# Mutating a helical minibinder against a cystatin domain protein

The target was a cystatin domain-containing protein from Boreoeutheria, a group of placental mammals; the sequence may cover just one domain.

Target sequence: MSSPQRRKALPWALSLLLMGFQLLVTYARCSEEEMGGNNKLVQDPMFLATVEFALNAFNVQSKEEHAYRLLRVLSSWIQQWRGKMVFSMNLQLPQTVCRKFEDDIENCPFQESPELNNTFSCFFTVETMPWKTYFGLLNKTCSEGLS

Starting binder, 82 residues: MNRKFLRKILLYMIEFLIKFLEKFLKEMEDGDDDDDKEEEIREAIELLKSLKDDLKNSDDADIDEAIKSLKDVNEKIRKLLQ

Backbone model:
Amino acid sequence: MSSPQRRKALPWALSLLLMGFQLLVTYARCSEEEMGGNNKLVQDPMFLATVEFALNAFNVQSKEEHAYRLLRVLSSWIQQWRGKMVFSMNLQLPQTVCRKFEDDIENCPFQESPELNNTFSCFFTVETMPWKTYFGLLNKTCSEGLS
Amino acid sequence: MNRKFLRKILLYMIEFLIKFLEKFLKEMEDGDDDDDKEEEIREAIELLKSLKDDLKNSDDADIDEAIKSLKDVNEKIRKLLQ
Repeated sequence: MSSPQRRKALPWALSLLLMGFQLLVTYARCSEEEMGGNNKLVQDPMFLATVEFALNAFNVQSKEEHAYRLLRVLSSWIQQWRGKMVFSMNLQLPQTVCRKFEDDIENCPFQESPELNNTFSCFFTVETMPWKTYFGLLNKTCSEGLS
Repeated sequence: MNRKFLRKILLYMIEFLIKFLEKFLKEMEDGDDDDDKEEEIREAIELLKSLKDDLKNSDDADIDEAIKSLKDVNEKIRKLLQ
């Protein structure tokens, strides 16, 4: 049991954060029970929202001309931190044949040319407070799989 | 921010909020004393479902208007929880 300093905040905001946290944990547990592995979170709407946030951050920050999109969630987990949901995920992002920010990247074929077939493996940590429509990128670490 | 990615994020957020409110409403049914709160929660769920349909089915959906509607629902939820 840590510091009593957190007990000083008694307003409704604290009550809302605690309730939201319990429900988010319940959602994560339901996803875990449905599937026995890394796919447990892949059906959770809040996790999927954080994946979309991370993918947008990757493509916005990227110097690449072509878009990268999600092939596979290699691993994922959820933590709580000061009333926030914190999602951690390892994503496999191969290059597609489409340019960045095209309208239909979701259906864009992956690049199959051996000279252009590049893949990033990226670790993301994303915090969110759904009640505030807030997402924050806490960590992004990518390694290039080819070359 | 890309409107396409923002739309997807908003749809997932709305789905989460609907599920949360439906669970919260079920818990309140045990109390029986808060019919006004239950009605407000049902109204919020209806607004979220309408917003979800607008974002899914209309190319002309105003993302900024959708964000404002979502903030209004979040404020309503905050008031209900005190």

The site combined a target helix, running from Pro45 past Asn56, with nonpolar neighbors such as Pro130, Trp131 and Phe135 and an acidic edge including Asp103 and Glu106. The binder approached mainly through its first helix, with some help from its third.

Every effect reported here rests on a computer model's assessment of the interface, so structures and outcomes alike were computed, not measured. Each candidate was made from, and compared with, the best design up to that point, called the parent sequence. All mutations were in the binder.

## 1. Ile9 to Trp, Phe16 to Val

Ile9 lay against the target's Glu52, Phe53 and Phe135, and Phe16 against its Tyr27, Met46, Pro130 and Trp131. The candidate was predicted to bind worse, and no reliable pose emerged. Tryptophan may have crowded one nonpolar patch, or valine may have underfilled the other.

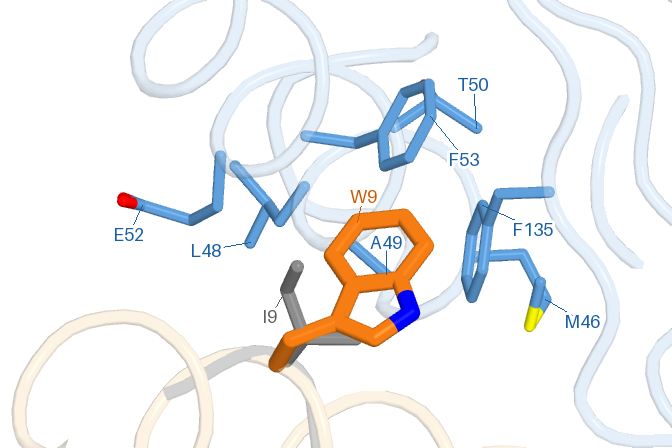
Ile9 to Trp on the parent pose near target Glu52, Phe53 and Phe135, with old side chains gray, new ones orange and target residues blue. Dashes in these pictures mark polar contacts in a single prediction; only those that persist from model to model count as bonds in the text.

## 2. Tyr12 to Arg, Gln82 to Leu

Tyr12 covered Pro45, Leu48, Ala49 and Glu52 on the target helix, while Gln82, at the binder's tip, had no lasting contact. Predicted binding was weaker, and the model could not place the binder with confidence. Arginine probably made a poor substitute for a flat ring on this largely nonpolar surface.

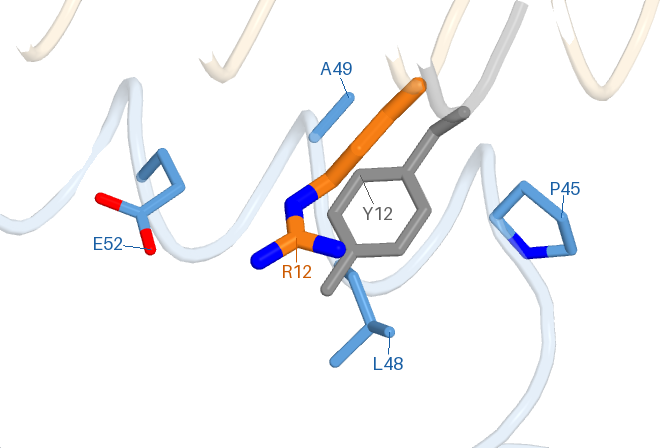
Tyr12 to Arg beside target Pro45, Leu48, Ala49 and Glu52.

## 3. Met13 to Tyr, Phe20 to Tyr

Met13 nestled among the target's Met46, Pro130, Thr133 and Phe135; Phe20 touched its Met19 and Leu23. This pair was predicted to be deleterious and left the pose uncertain. A rigid ring may not have fitted where flexible methionine did.

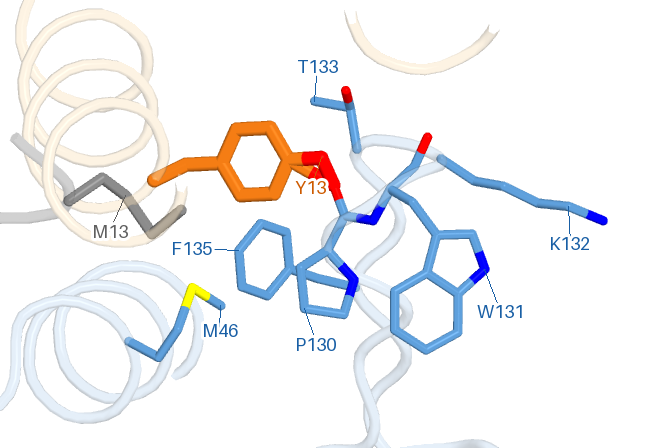
Met13 to Tyr among target Met46, Pro130, Thr133 and Phe135.

## 4. Lys8 to Glu, Lys19 to Asn

Lys8 formed salt bridges with the target's Glu52 and Glu106, whereas Lys19 only grazed its Tyr27 and Pro45. The result was expected to be a weaker binder, with no dependable pose. Reversing the charge at position 8 likely turned attraction into repulsion.

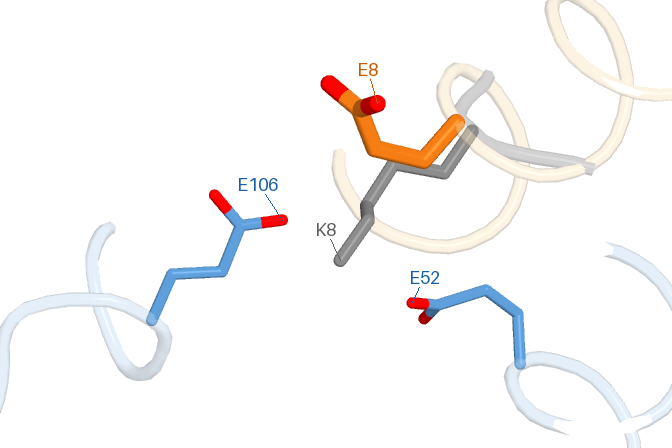
Lys8 to Glu on the parent pose, facing target Glu52 and Glu106.

## 5. Tyr12 to Phe, Leu17 to Tyr

Tyr12 rested on the target helix from Pro45 to Glu52, and Leu17 made no regular contact. The candidate was predicted to bind worse. Without a trustworthy pose, the lost hydroxyl at position 12 could not be separated from the added bulk at 17.

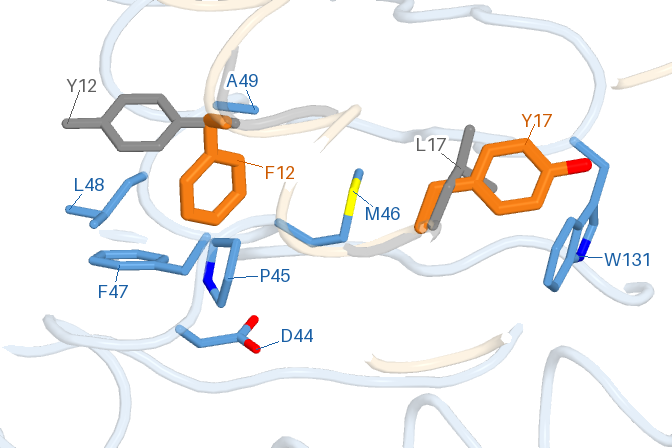
Tyr12 to Phe and Leu17 to Tyr on the parent pose, near target Pro45, Ala49 and Trp131.

## 6. Phe20 to Asn, Asn74 to Leu

Phe20 leaned on the target's Met19 and Leu23. Asn74, in the binder's third helix, touched target Trp131 and hydrogen-bonded to its backbone. Predicted binding was weaker, and the placement was unresolved. Leucine's side chain cannot form that bond, and asparagine offers little nonpolar surface, so either mutation could have hurt.

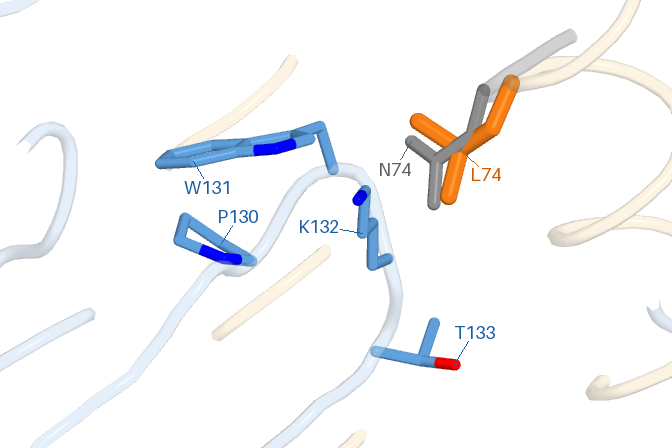
Asn74 to Leu beside target Pro130, Trp131 and Thr133.

## 7. Phe5 to Tyr, Leu70 to Ala, Gln82 to Leu

Phe5 touched the target's Asn56, Leu70 brushed its Thr133, and Gln82 had no steady partner. The set was predicted to be neutral, so the starting design remained the parent sequence.

In a shifted pose, Tyr5 lay on target Glu52, Leu55 and Asn56 and hydrogen-bonded to Asn59. Binder Phe16 gained target Pro45 but lost Tyr27 and Pro130, and binder Met13 lost target Thr133. Gains and losses may have canceled.

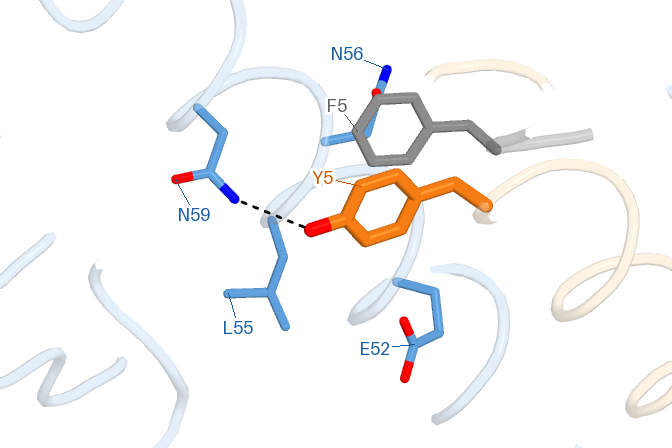
Phe5 to Tyr near target Glu52, Leu55, Asn56 and Asn59, with the old binder laid onto the new pose.

## 8. Phe16 to Tyr, Lys71 to Gln

Phe16 sat among the target's Tyr27, Met46, Pro130 and Trp131, while Lys71 had no consistent contact. This candidate was expected to be a much stronger binder and became the parent sequence.

The binder shifted, setting Tyr16 against target Met46, Met85 and Pro130, and binder Asn74 gained a hydrogen bond to the Pro130 backbone. Gln71 stayed clear of the target. Tyrosine, which keeps the ring but adds a polar tip, may have encouraged a better seating, although neither mutation was tested alone.

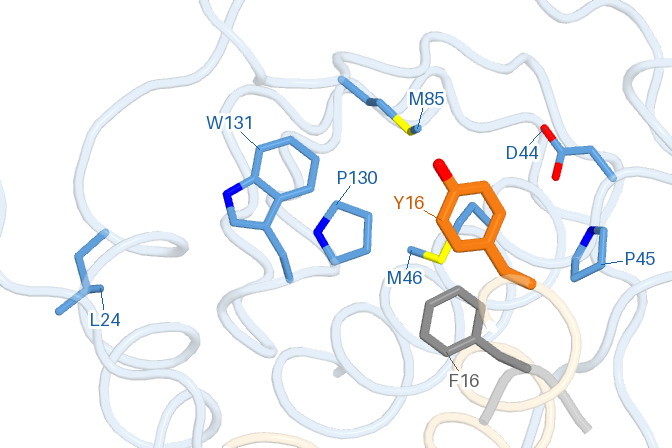
Phe16 to Tyr near target Met46, Met85, Pro130 and Trp131.

## 9. Phe5 to Leu, Tyr12 to Phe, Tyr16 to Asn

Phe5 now contacted the target's Glu52, Phe53 and Asn56, Tyr12 spanned its Pro45 to Glu52, and Tyr16 met its Met46, Met85 and Pro130. Predicted binding was far weaker, with no convincing pose. Removing the rings at 5 and 16 plausibly cost too much packing surface.

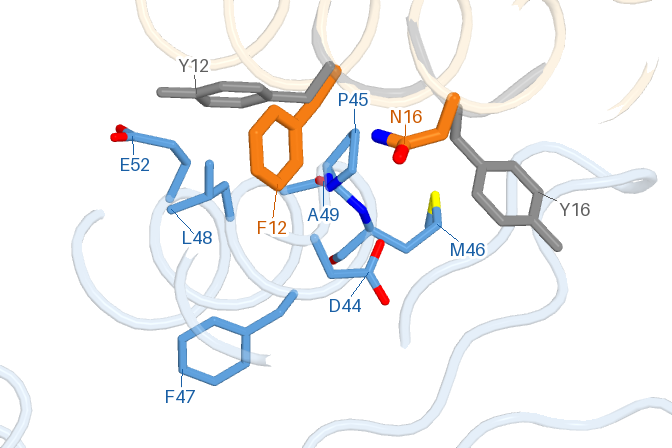
Tyr12 to Phe and Tyr16 to Asn on the parent pose, near target Pro45, Met46 and Ala49.

## 10. Phe5 to Ile, Lys8 to His

Phe5 lay across the target's Glu52, Phe53 and Asn56, and Lys8 paired with its Glu52 and Glu106. The candidate was predicted to bind worse. The pose moved, Ile5 kept only Asn56, and His8 scarcely reached the glutamates. Histidine is shorter than lysine and mostly uncharged at neutral pH, which likely explained the missing salt bridges.

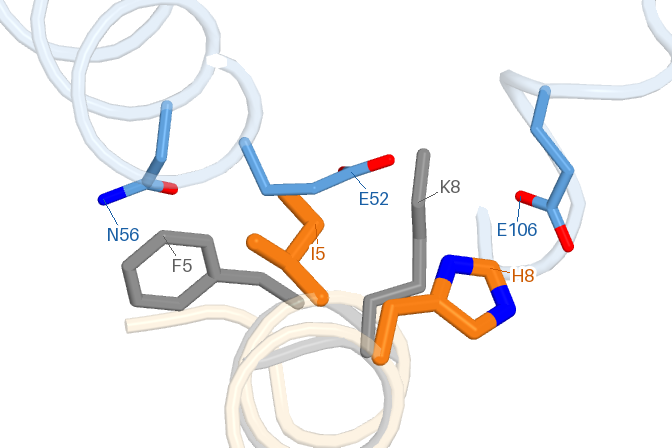
Phe5 to Ile and Lys8 to His near target Glu52, Asn56 and Glu106, with the old binder laid onto the new pose.

## 11. Tyr16 to Arg, Ile67 to Val

Tyr16 pressed on the target's Met46, Met85 and Pro130; Ile67 had no stable contact. These mutations were predicted to be strongly deleterious, and the model settled on no clear pose. A charged group probably suited methionines and proline poorly, though trimming Ile67 could also have affected the binder's fold.

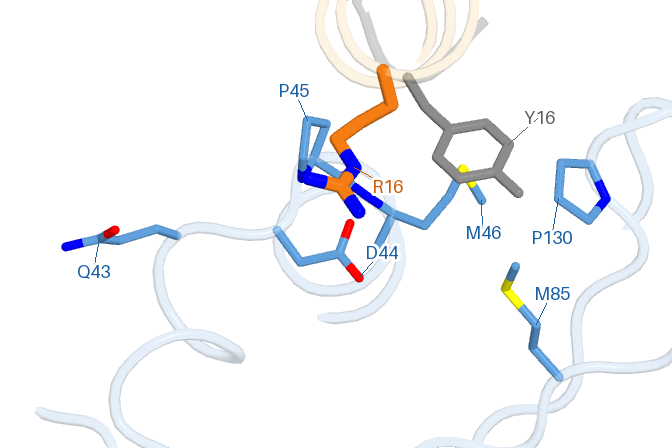
Tyr16 to Arg on the parent pose, near target Met46, Met85 and Pro130.

## 12. Phe5 to Tyr, Lys8 to Arg, Leu21 to Val

Phe5 touched the target's Glu52, Phe53 and Asn56, Lys8 bridged its Glu52 and Glu106, and Leu21 had no regular partner. The candidate was predicted to bind far better, and all three mutations entered the parent sequence.

With the pose adjusted, Tyr5 lay on target Glu52, Leu55 and Asn56 and hydrogen-bonded to Asn59. Arg8 retained the salt bridges, and Val21 grazed target Trp131. Arginine's broad guanidinium group may have engaged the glutamates better. Tyr5 had made the same hydrogen bond in neutral candidate 7, so that bond alone did not guarantee a gain.

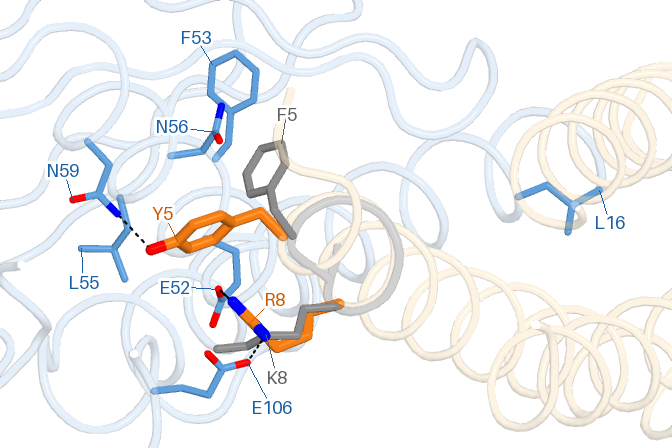
Phe5 to Tyr and Lys8 to Arg near target Glu52, Asn56, Asn59 and Glu106.

## 13. Tyr12 to Phe, Met13 to Leu

Tyr12 covered the target's Pro45, Leu48, Ala49 and Glu52, and Met13 its Met46, Pro130, Thr133 and Phe135. Predicted binding was stronger, and this became the parent sequence.

Phe12 kept the same partners, Leu13 kept all but Phe135, and binder Lys4 gained a salt bridge to target Asp103. Leucine, less flexible than methionine, may have paid less to settle into place. The tyrosine hydroxyl appeared dispensable here, hinting that the accompanying mutations were the trouble in candidates 5 and 9.

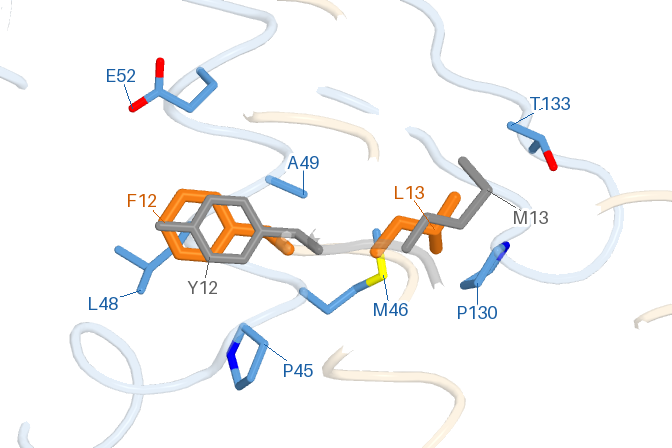
Tyr12 to Phe and Met13 to Leu near target Pro45, Met46, Ala49 and Pro130.

## 14. Arg3 to Gln, Ile14 to Thr, Lys19 to Met

Of these residues, only Lys19 steadily touched the target, at Pro45. The result was expected to be a much weaker binder. Met19 still met Pro45, the other two remained out of contact, and binder Lys4 lost its salt bridge to target Asp103. The contacts did little to explain so large a drop; removing positive charge opposite an acidic site may have contributed.

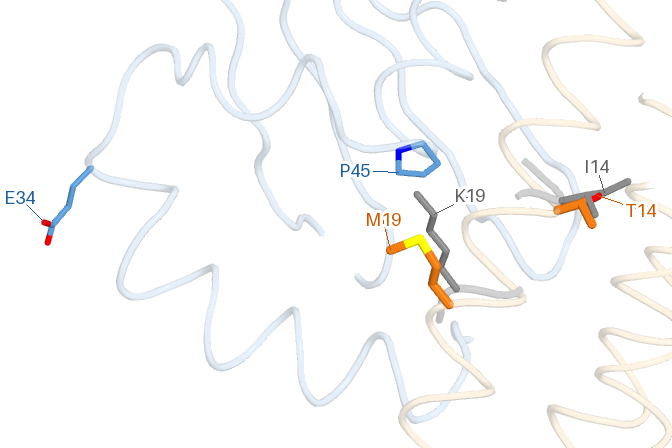
Lys19 to Met and Ile14 to Thr, with target Glu34 and Pro45.

## 15. Lys4 to Asn, Ile9 to Val, Phe20 to Ala

Lys4 paired with the target's Asp103, Ile9 lay against its Glu52, Phe53 and Phe135, and Phe20 now rested on its Trp131. The candidate was predicted to bind far worse and had no credible pose. Each mutation removed charge or nonpolar bulk from a contact, so the losses may have added up.

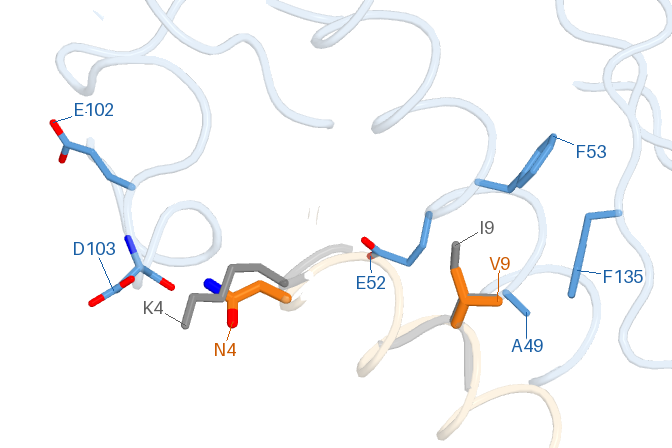
Ile9 to Val and Lys4 to Asn on the parent pose, near target Phe53, Asp103 and Phe135.

## 16. Glu27 to Gln, Asn74 to Val

Glu27 had no lasting contact, while Asn74 touched target Trp131 and hydrogen-bonded to its backbone. Predicted binding was much weaker.

Val74 still touched Trp131, but without the bond. Binder Leu70 and Gln71 picked up target Thr133, while binder Val21 lost Trp131 and Lys4 lost its salt bridge. Together with candidate 6, this suggested that position 74 needed a hydrogen-bonding side chain.

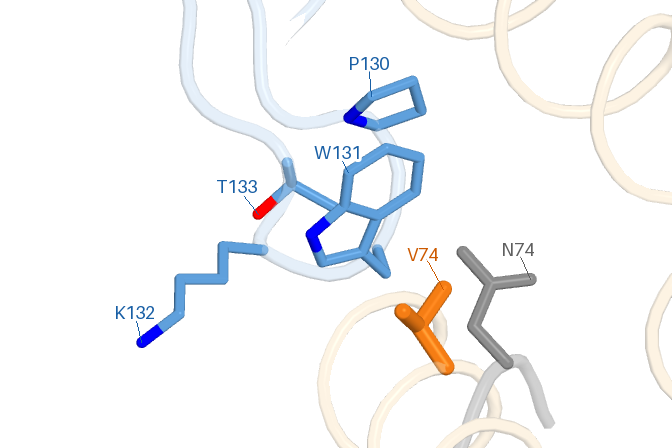
Asn74 to Val beside target Pro130, Trp131 and Thr133.

## 17. Leu10 to Asp, Phe20 to Tyr

Leu10 just brushed the target's Thr133, and Phe20 lay on its Trp131. The pair was predicted to be neutral and was not carried forward.

Tyr20 preserved the Trp131 contact, suggesting that either ring would serve, and Asp10 had no steady partner. Binder Leu70 and Gln71 again reached target Thr133. The Lys4 salt bridge disappeared here too, so its loss alone probably did not explain candidates 14 and 16.

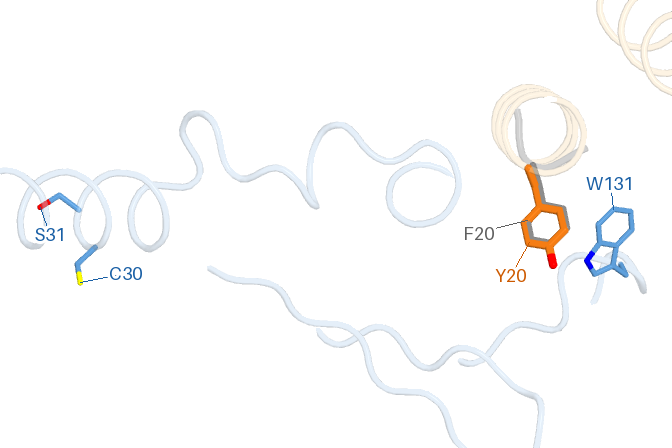
Phe20 to Tyr with target Cys30, Ser31 and Trp131.

## 18. Tyr16 to Val, Val21 to Tyr, Lys23 to Asp

Tyr16 contacted the target's Pro45, Met46 and Pro130, Val21 touched its Trp131, and Lys23 had no persistent contact. The combination was predicted to be highly deleterious, leaving the pose undetermined. As in candidate 1, valine may have been too small for position 16, though the added bulk at 21 or charge reversal at 23 could have shared responsibility.

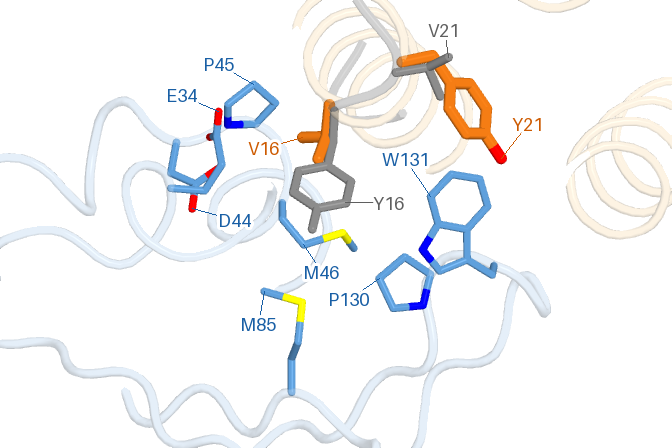
Tyr16 to Val and Val21 to Tyr on the parent pose, near target Met46, Pro130 and Trp131.

## What the predictions favored

Candidate 13 was the best design overall, predicted to bind far better than the start and with a confidently modelled interface. It carried Tyr5, Arg8, Phe12, Leu13, Tyr16, Val21 and Gln71.

Final sequence: MNRKYLRRILLFLIEYLIKFVEKFLKEMEDGDDDDDKEEEIREAIELLKSLKDDLKNSDDADIDEAIKSLQDVNEKIRKLLQ

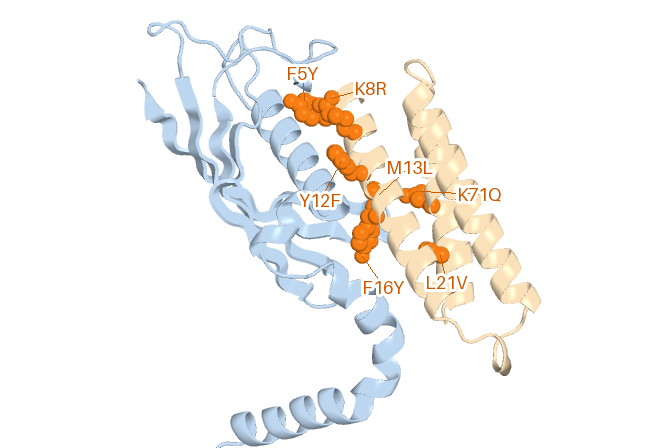
The final complex, with the target pale blue, the binder pale orange and side chains that differ from the start as orange spheres.

Because mutations came in groups, individual preferences remained inferences. At the polar end of the site, the predictions favored a long, positive residue at binder position 8 between target Glu52 and Glu106, with Lys4 near target Asp103 and Tyr5 reaching target Asn59.

In the center, they favored medium aliphatic side chains at binder positions 9 and 13, against target Phe53 and Met46 respectively. Aromatic rings suited the neighboring spots: Phe12 over target Leu48 and Ala49, and Tyr16 against target Met46 and Pro130. Around target Trp131, they favored a ring at binder position 20 and Asn74 bonding to the backbone.

The changes to avoid, by these predictions, were losing the positive charge at 8, putting large rings at 9 or 13, replacing the rings at 5, 12, 16 or 20 with smaller or charged side chains, and making position 74 nonpolar.